# Side-chain swaps in an antibody against a bacterial cupin

The target was a bacterial cupin type-2 domain-containing protein.

Target sequence: MKVLTLADFQQFSSEKMKKNNLFQTPRFFCDIYCFEPGQEQKGHIHGEQDKVYIVLEGEGTFQVGSEKQVLRPGQGTMAPAGDEHGVKNHTQQRLKVLVFVAPNQA

Starting antibody Fv, with VH and VL each numbered sequentially: VH: EVHLLESGGNLVQPGGSLRLSCAASGFTFSRYSMSWVRQAPGKGLEWVSGVSRTSKYIDYADAVKGRFTITRDNSKNTLYLQMNSLRAEDTAIYYCAKVQIYDDNPMIDSWGQGTLVTVSS VL: DIQMTQSPSSLSASVGDRVTITCQASQDIGTELAWYQQKPGKAPELRIYDDDKLHTGVPSRFSGSGSGTDFTFTISSLQPEDIATYYCQQNYGRTWTFGPGTKVDIK

Predicted complex (target, then binder):
Amino acid sequence: MKVLTLADFQQFSSEKMKKNNLFQTPRFFCDIYCFEPGQEQKGHIHGEQDKVYIVLEGEGTFQVGSEKQVLRPGQGTMAPAGDEHGVKNHTQQRLKVLVFVAPNQA
Amino acid sequence: EVHLLESGGNLVQPGGSLRLSCAASGFTFSRYSMSWVRQAPGKGLEWVSGVSRTSKYIDYADAVKGRFTITRDNSKNTLYLQMNSLRAEDTAIYYCAKVQIYDDNPMIDSWGQGTLVTVSS
Amino acid sequence: DIQMTQSPSSLSASVGDRVTITCQASQDIGTELAWYQQKPGKAPELRIYDDDKLHTGVPSRFSGSGSGTDFTFTISSLQPEDIATYYCQQNYGRTWTFGPGTKVDIK
């Protein structure tokens, strides 16, 4: 049984948002995205992967398709394959987001 | 080992048509988005078009919209580019490109050797 | 379309030198940037993706950095086999664009 401690995977970068990998297999990957204030992952459209976002700490603006909403800790959303998706930390607090993507294309 | 082999490049007059093919092997073709990238002689790289795994999403560079059609046949592991209304500025080596999407970031992780298309009177 | 520029257009350096190439995007593209190496007469090959991630099998002397609009590609110790043209490429938008290229030679 692989056990990890989330605190060990919550690194930030002053230059850009940081992706911290928790688990990865041929079928999926699971990350924590860490955003300093104002950092973002700009929206784009890729392949045929579904992406789940769950806010762990802070709050951010999430885009799925043409919709944007602010999500807070304990809230989440899913970007279906083919939908534009992105995340912005519009606040002055750190944002941490659990991310799950399937399938993994490797 | 990933292998991409382009064919169909030829000399053609302006206004003519060509169909390029790219035979793929060494990977599960149906799991990857594919692209065409061209390079005019002595010039830089120019992205032409891309197609998603199931052809649900297709995009074209502005310079080729309405004239070029990208298609794929997953049962034959083959990517195609139908080029109509060819112009002199379409003269280039055309590369088949395999797109890996890793962690939401696409990249071209494999390229073919290219096929030369020459458009001149 | 998102326009990409590169500097310098060409350079010559000695074996062992540190080489730096810059790339600028016309808008903020986050980390959606890759770097390709094209040796004379050959097809391009991926070196860096997602701004700073090394593609499998690429020597550790290659690195990338930056975010937003300004990006840097570095060869820490230039080798004879690194003679090539290097291209940045944004993959943020639905359509992709390459920078004009930087030709690297050994003097």
């Amino acid at each position: 049984m692989k056990v990890l401690t989330l605190a060990d995977f919550q690194q930030f970068s002053s230059e850009k948002m940081k992706k911290n990998n928790l688990f990865q297999t041929p079928r999926f990957f699971c990350d924590i995205y860490c955003f300093e204030p104002g950092q973002e992952q700009k929206g784009h459209i890729h392949g045929e992967q579904d992406k789940v976002y769950i806010v762990l700490e802070g709050e951010g603006t999430f885009q799925v398709g043409s919709e944007k909403q602010v999500l807070r800790p304990g809230q989440g959303t899913m970007a279906p394959a083919g939908d534009e998706h992105g995340v912005k930390n519009h606040t002055q607090q750190r944002l941490k987001v659990l991310v799950f993507v399937a399938p993994n294309q490797a | 080992e990933v292998h991409l082999l382009e064919s169909g490049g030829n000399l053609v007059q302006p206004g003519g048509s060509l169909r390029l093919s790219c035979a793929a092997s060494g990977f599960t073709f149906s799991r990857y988005s594919m692209s065409w990238v061209r390079q005019a002689p002595g010039k830089g790289l120019e992205w032409v078009s891309g197609v998603s795994r199931t052809s649900k999403y297709i995009d074209y560079a502005d310079a080729v919209k309405g004239r070029f059609t990208i298609t794929r046949d997953n049962s034959k592991n083959t990517l195609y580019l139908q080029m109509n209304s060819l112009r002199a500025e379409d003269t280039a080596i055309y590369y088949c490109a395999k797109v890996q999407i890793y962690d939401d970031n696409p990249m071209i992780d494999s390229w073919g050797q290219g096929t030369l298309v020459t458009v001149s009177s | 379309d998102i326009q990409m520029t590169q500097s310098p257009s060409s350079l010559s350096a000695s074996v062992g030198d540190r080489v730096t190439i810059t790339c600028q995007a016309s808008q903020d593209i986050g980390t959606e940037l890759a770097w390709y190496q094209q040796k004379p007469g050959k097809a391009p090959e991926l070196r860096i993706y997602d701004d700073d991630k090394l593609h499998t099998g690429v020597p550790s002397r290659f690195s990338g950095s930056g975010s937003g609009t300004d990006f840097t590609f570095t060869i820490s110790s230039l080798q004879p086999e690194d003679i090539a043209t290097y291209y940045c490429q944004q993959n943020y938008g639905r359509t992709w664009t390459f920078g004009p290229g930087t030709k690297v030679d050994i003097k």

All structures and binding effects below were computed rather than measured, and may be mistaken.

## CDR-H1 and the light-chain loops

The first variant carried VH Y32H in CDR-H1, where the tyrosine lay against target Q105 and hydrogen-bonded to its backbone. Relative to the starting design, the swap was predicted to be neutral for binding, and it was not kept. Histidine lost the bond but touched both Q105 and A106, so a smaller ring apparently sufficed.

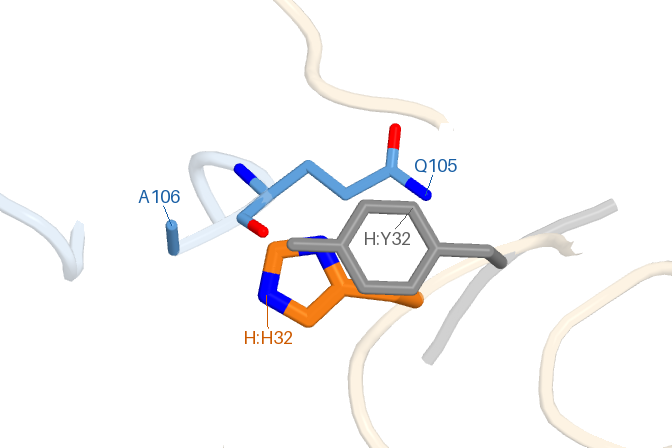
VH Y32H beside target Q105 and A106, with the old side chain in gray, the new one in orange and target residues in blue. Throughout, dashed lines are the polar contacts of just the one model drawn; the text follows the consensus of the predictions, so the two can differ.

VL E32L replaced a CDR-L1 glutamate that only grazed target H44 and H46. Predicted binding held steady, and the parent sequence stayed. Leucine settled against H44, but this nonpolar contact alone seemed to add little.

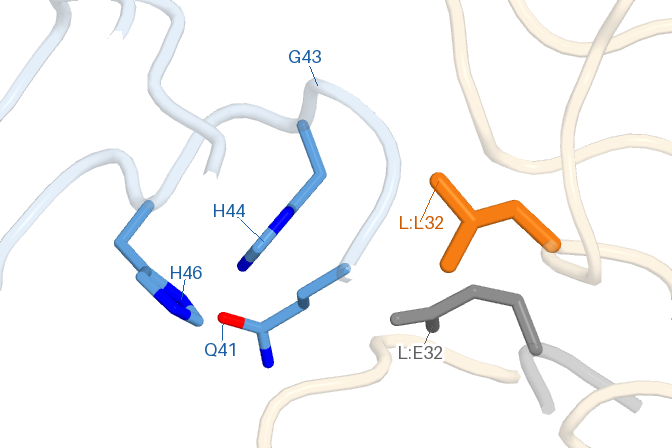
VL E32L with target Q41, G43, H44 and H46.

VL D28F and VL Y92R changed residues in CDR-L1 and CDR-L3 that both touched target K42, the aspartate also lying near the like charge of target E40. Predicted target engagement was reduced, and the pair was dropped. No reliable bound arrangement emerged. Removing an acid and adding a base beside a lysine may have been unfavorable.

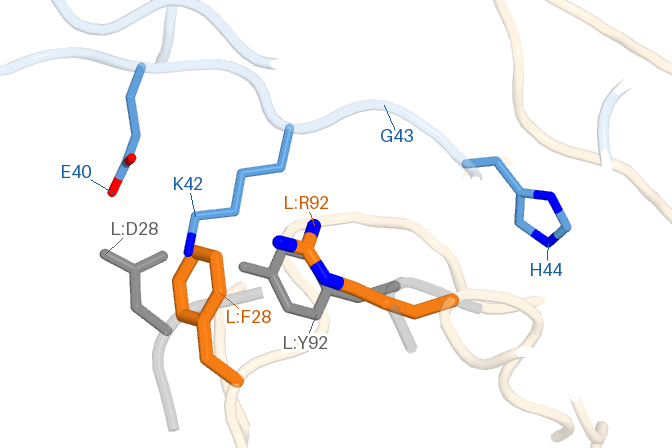
VL D28F and Y92R with target E40, K42, G43 and H44.

## The end of the target chain and the CDR-H3 contacts

VH S33D altered a CDR-H1 serine with no stable target contact. Modeling suggested that the binder gained affinity, and this variant became the parent sequence. The aspartate hydrogen-bonded to target Q105, while VH R31 gained contact with target P26 and bonds to N104 and Q105. Securing the end of the target chain apparently outweighed losing a salt bridge from VH R53 to target E48 and a bond from VH D104 to target H46.

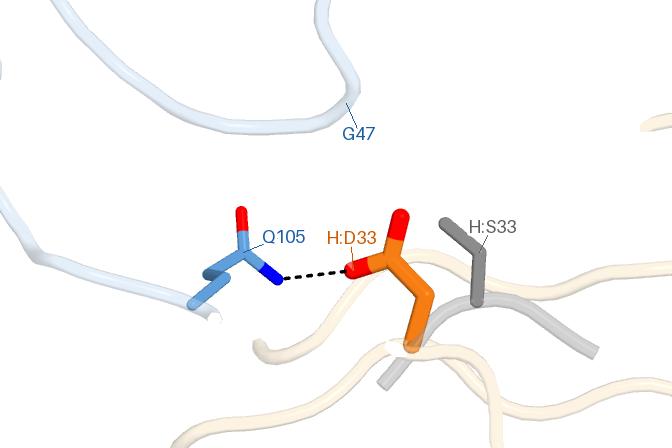
VH S33D with target G47 and Q105.

VH Y32H was next combined with VH I101T in CDR-H3. The tyrosine now touched target Q105 and bonded to the A106 backbone, while the isoleucine lay against Q105 and made backbone-to-backbone bonds with both. The variant was predicted to bind more loosely and was set aside. Both new residues bonded to Q105, but the backbone pairing disappeared, as did VH R31's bonds to Q105 and A106. Threonine was the likelier cause, although Y32H had been neutral only in an earlier parent sequence.

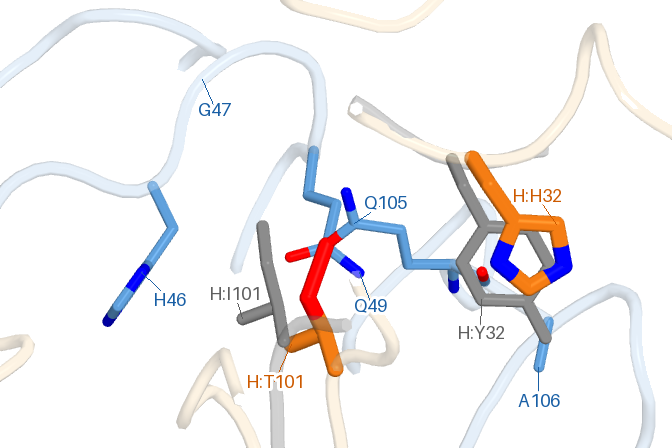
VH Y32H and I101T with target H46, G47, Q49, Q105 and A106.

VH I101L and VH D104R changed that same isoleucine and a CDR-H3 aspartate that contacted target H44 and H46 and formed a salt bridge with K51. The pair was predicted to be strongly detrimental and was discarded. The complex could not be modeled with confidence. Placing a positive charge opposite K51 offered a plausible explanation, though leucine's different branching may have contributed.

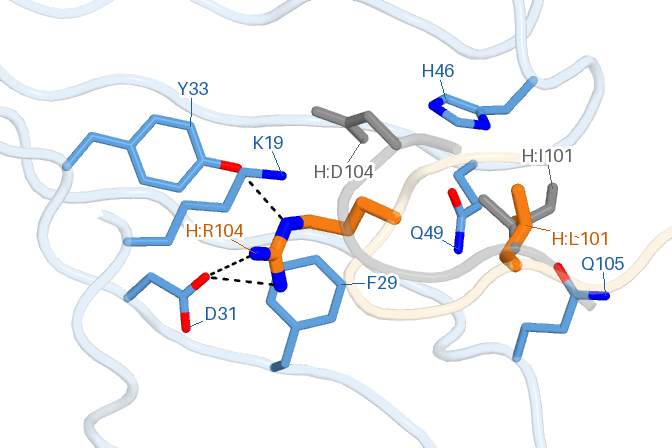
VH I101L and D104R with target K19, F29, D31, Y33, H46, Q49 and Q105.

VH Q100W enlarged a CDR-H3 residue resting against target A106. Computed binding was essentially unchanged, so the parent sequence was retained. Tryptophan touched the same alanine, suggesting that the position had room for bulk but little use for it.

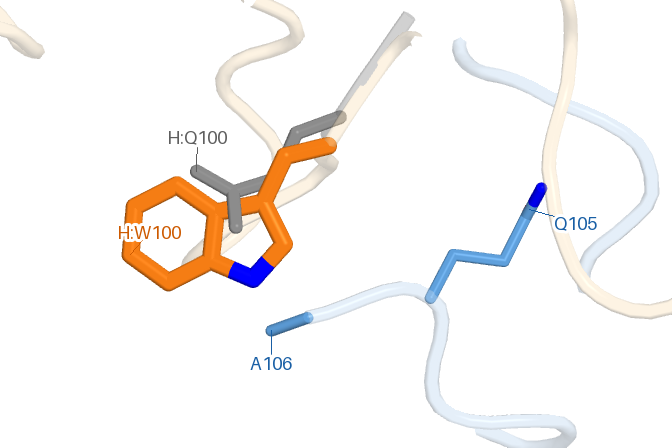
VH Q100W with target Q105 and A106.

VL K53R changed a CDR-L2 lysine near the like charge of target K16, and VL R94T a CDR-L3 arginine that brushed target I45. Predicted engagement fell, and neither was kept. The new arginine just reached target K19, and the threonine made no lasting contact. Salt bridges to target E48 and K19 appeared elsewhere, but VH R31 lost contacts with P26, N104 and Q105. The local changes did not explain that shift.

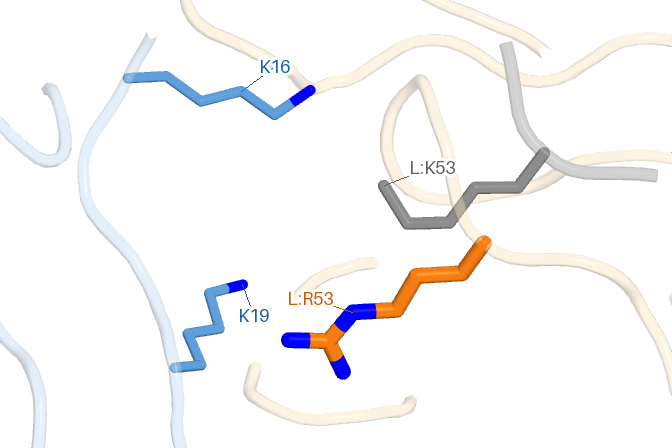
VL K53R with target K16 and K19.

## CDR-H2 and the loop around target E48

VH T54I and VH Y57F each removed a hydroxyl from CDR-H2. The threonine had bonded to target E48 through both backbone and side chain, while the tyrosine lay against E48 and G82 and bonded to the A81 backbone. Modeling suggested a large loss of affinity, and the variant was abandoned. No dependable pose was found. This polar patch probably needed at least one of the hydroxyls.

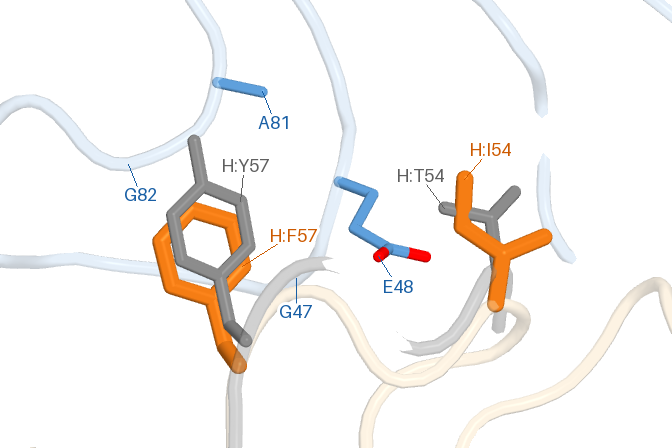
VH T54I and Y57F with target G47, E48, A81 and G82.

VH Y57S shortened that tyrosine and was paired with VL E32L, at the glutamate skimming target H44. This variant was expected to bind more loosely than the parent sequence and was not adopted. Leucine again lay against H44, but serine only brushed target G47, giving up the tyrosine's contacts. Because E32L had earlier been neutral alone, the loss of the ring and its reach was the likelier cause.

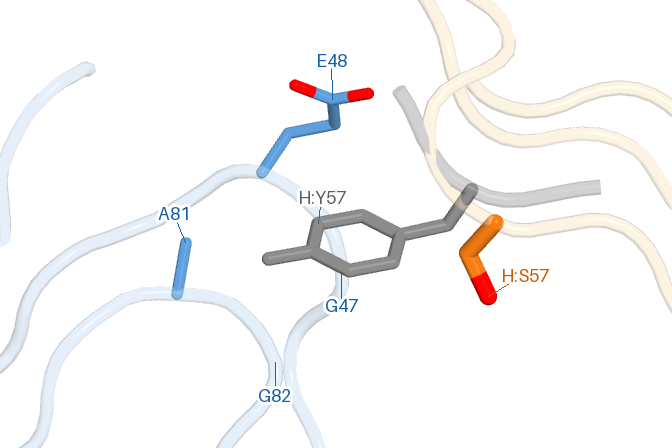
VH Y57S with target G47, E48, A81 and G82.

VH R31N replaced the arginine spanning target P26 and N104 to A106, while VH T54H replaced the threonine bonded to target E48. Together they were predicted to be detrimental and were dropped. Asparagine scarcely reached Q105, and VH I101 lost its backbone pairing with the target. Histidine kept the backbone bond to E48 but not the side-chain bond. Either loss could have mattered.

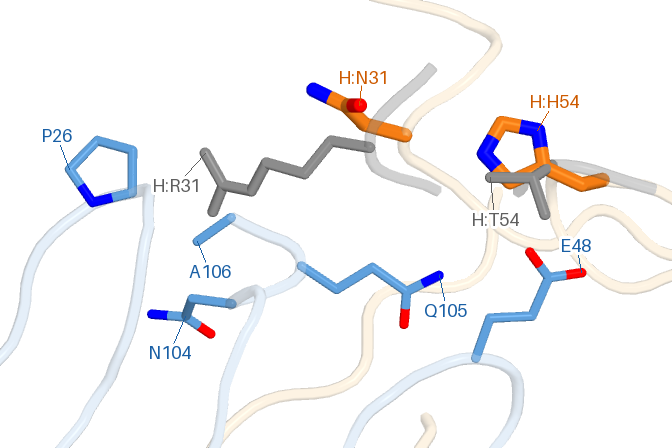
VH R31N and T54H with target P26, E48, N104, Q105 and A106.

VH R53G removed a side chain that touched target E48 and P103 and bonded to the E48 backbone, and VH S55K lengthened one at the fringe of E48. Predicted binding was lower, leaving the parent sequence in place. Glycine hardly contacted E48, lysine found no stable partner, and VH D33 lost its bond to target Q105. The arginine may have braced the two target segments together, but its effect was not isolated.

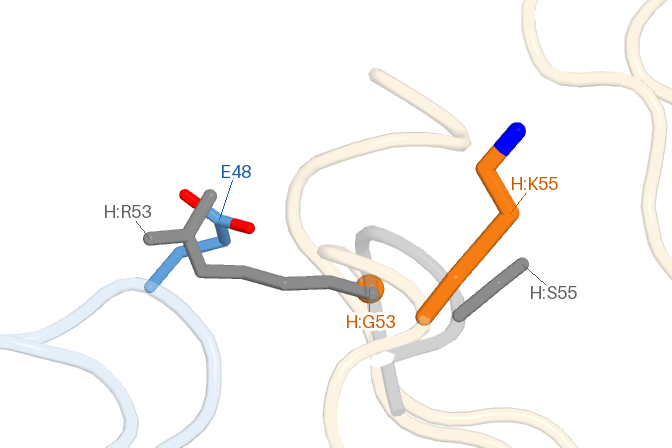
VH R53G and S55K with target E48, the old binder being laid onto the new pose.

## The target lysines, histidines and E48

VH Q100A trimmed the glutamine against target A106, and VL T31D changed a CDR-L1 threonine in faint contact with target K16. Predicted engagement improved, and both swaps entered the parent sequence. Alanine only grazed Q105 and A106, while the aspartate formed a salt bridge with K16 and VH I101 gained contact with target H46. The charge pair was an attractive explanation, but neither swap was tested alone.

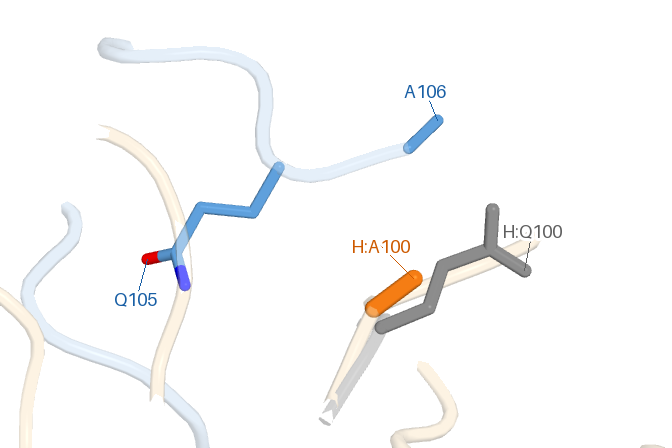
VH Q100A with target Q105 and A106.

VH S52R replaced a CDR-H2 serine hydrogen-bonded to target E48, and VL Y92H a tyrosine that touched target K42 and bonded to the G43 backbone. Modeling suggested that the binder lost much of its affinity, and the pair was discarded. The bound geometry was left uncertain. Despite its complementary charge, arginine may have been too large for the serine's site, and histidine may have been too short to replace the tyrosine.

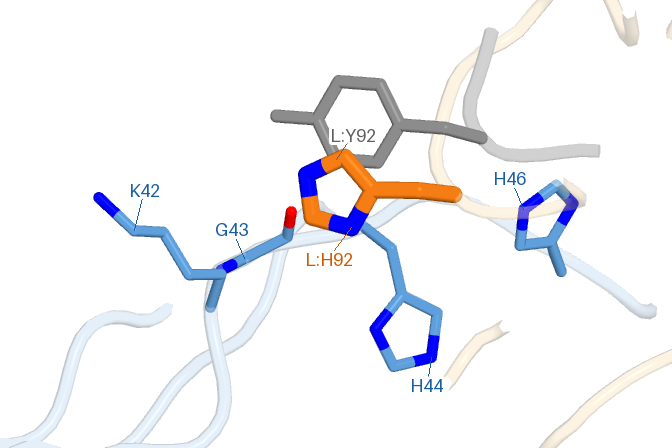
VL Y92H with target K42, G43, H44 and H46.

VH M107A shortened a CDR-H3 residue with no stable target contact, and VL E32Y replaced the glutamate, which by then bonded to target H44 and H46. The variant was predicted to bind more tightly and became the parent sequence. Tyrosine lay against target K42 and H44, bonding to the K42 backbone and to H44, while VH D103 gained contacts with target F29 and Y33. Unlike leucine, tyrosine offered both surface and hydrogen bonding, which may explain the gain. The alanine remained out of contact but could have helped indirectly.

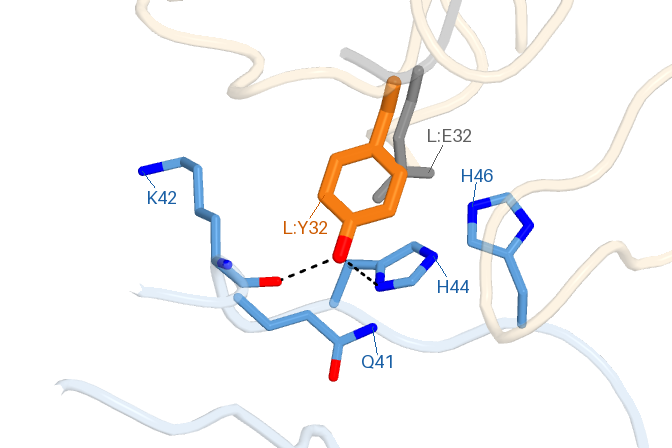
VL E32Y with target Q41, K42, H44 and H46.

VH S52N changed the serine bonded to target E48, and VL D52P removed a CDR-L2 aspartate salt-bridged to target K16. The pair was predicted to be detrimental and was not retained. Both new residues made only marginal contact, and VH R53, T54 and Y57 also lost interactions with E48. Asparagine may have displaced that glutamate, although the missing salt bridge could also account for the decline.

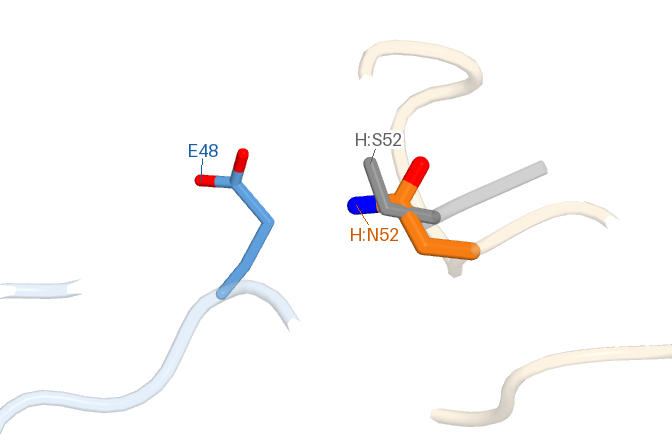
VH S52N with target E48.

## What the predictions favored

The best design combined VH S33D, Q100A and M107A with VL T31D and E32Y. Its interface was modeled confidently, and it was predicted to bind far better than the starting antibody.

Final sequence: VH: EVHLLESGGNLVQPGGSLRLSCAASGFTFSRYDMSWVRQAPGKGLEWVSGVSRTSKYIDYADAVKGRFTITRDNSKNTLYLQMNSLRAEDTAIYYCAKVAIYDDNPAIDSWGQGTLVTVSS VL: DIQMTQSPSSLSASVGDRVTITCQASQDIGDYLAWYQQKPGKAPELRIYDDDKLHTGVPSRFSGSGSGTDFTFTISSLQPEDIATYYCQQNYGRTWTFGPGTKVDIK

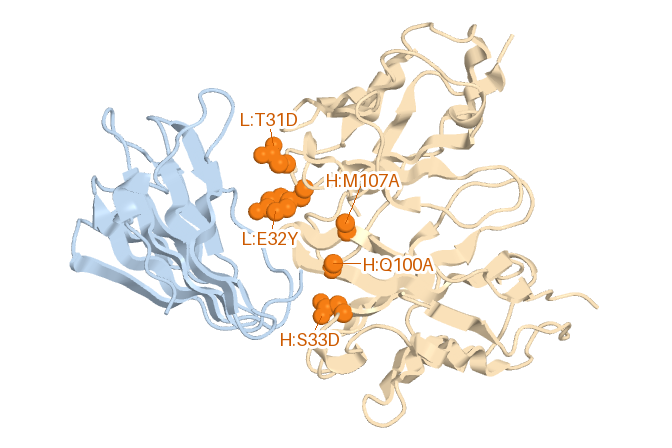
The whole final complex, with the target in pale blue, the binder in pale orange and side chains that differ from the start as orange spheres.

The predictions favored securing target N104 to A106 with a long arginine at VH 31, a hydrogen-bond acceptor at VH 33 and isoleucine at VH 101. Only the aspartate at VH 33 was shown to help on its own, and extra bulk at VH 100 added nothing evident. Around target E48, they favored small hydroxyl-bearing residues at VH 52 and 54, flanked by VH R53 and Y57.

The target's lysines were best met by acids: VL D31 and D52 at K16, VL D50 at K19, VL D28 at K42 and VH D104 at K51. Tyrosines at VL 32 and 92 suited the target's K42 to H44 loop. Judging mostly from paired swaps, the changes to avoid were adding positive charge near these lysines, enlarging or stripping the hydroxyl-bearing residues around E48, and shortening VH R31, R53 or Y57.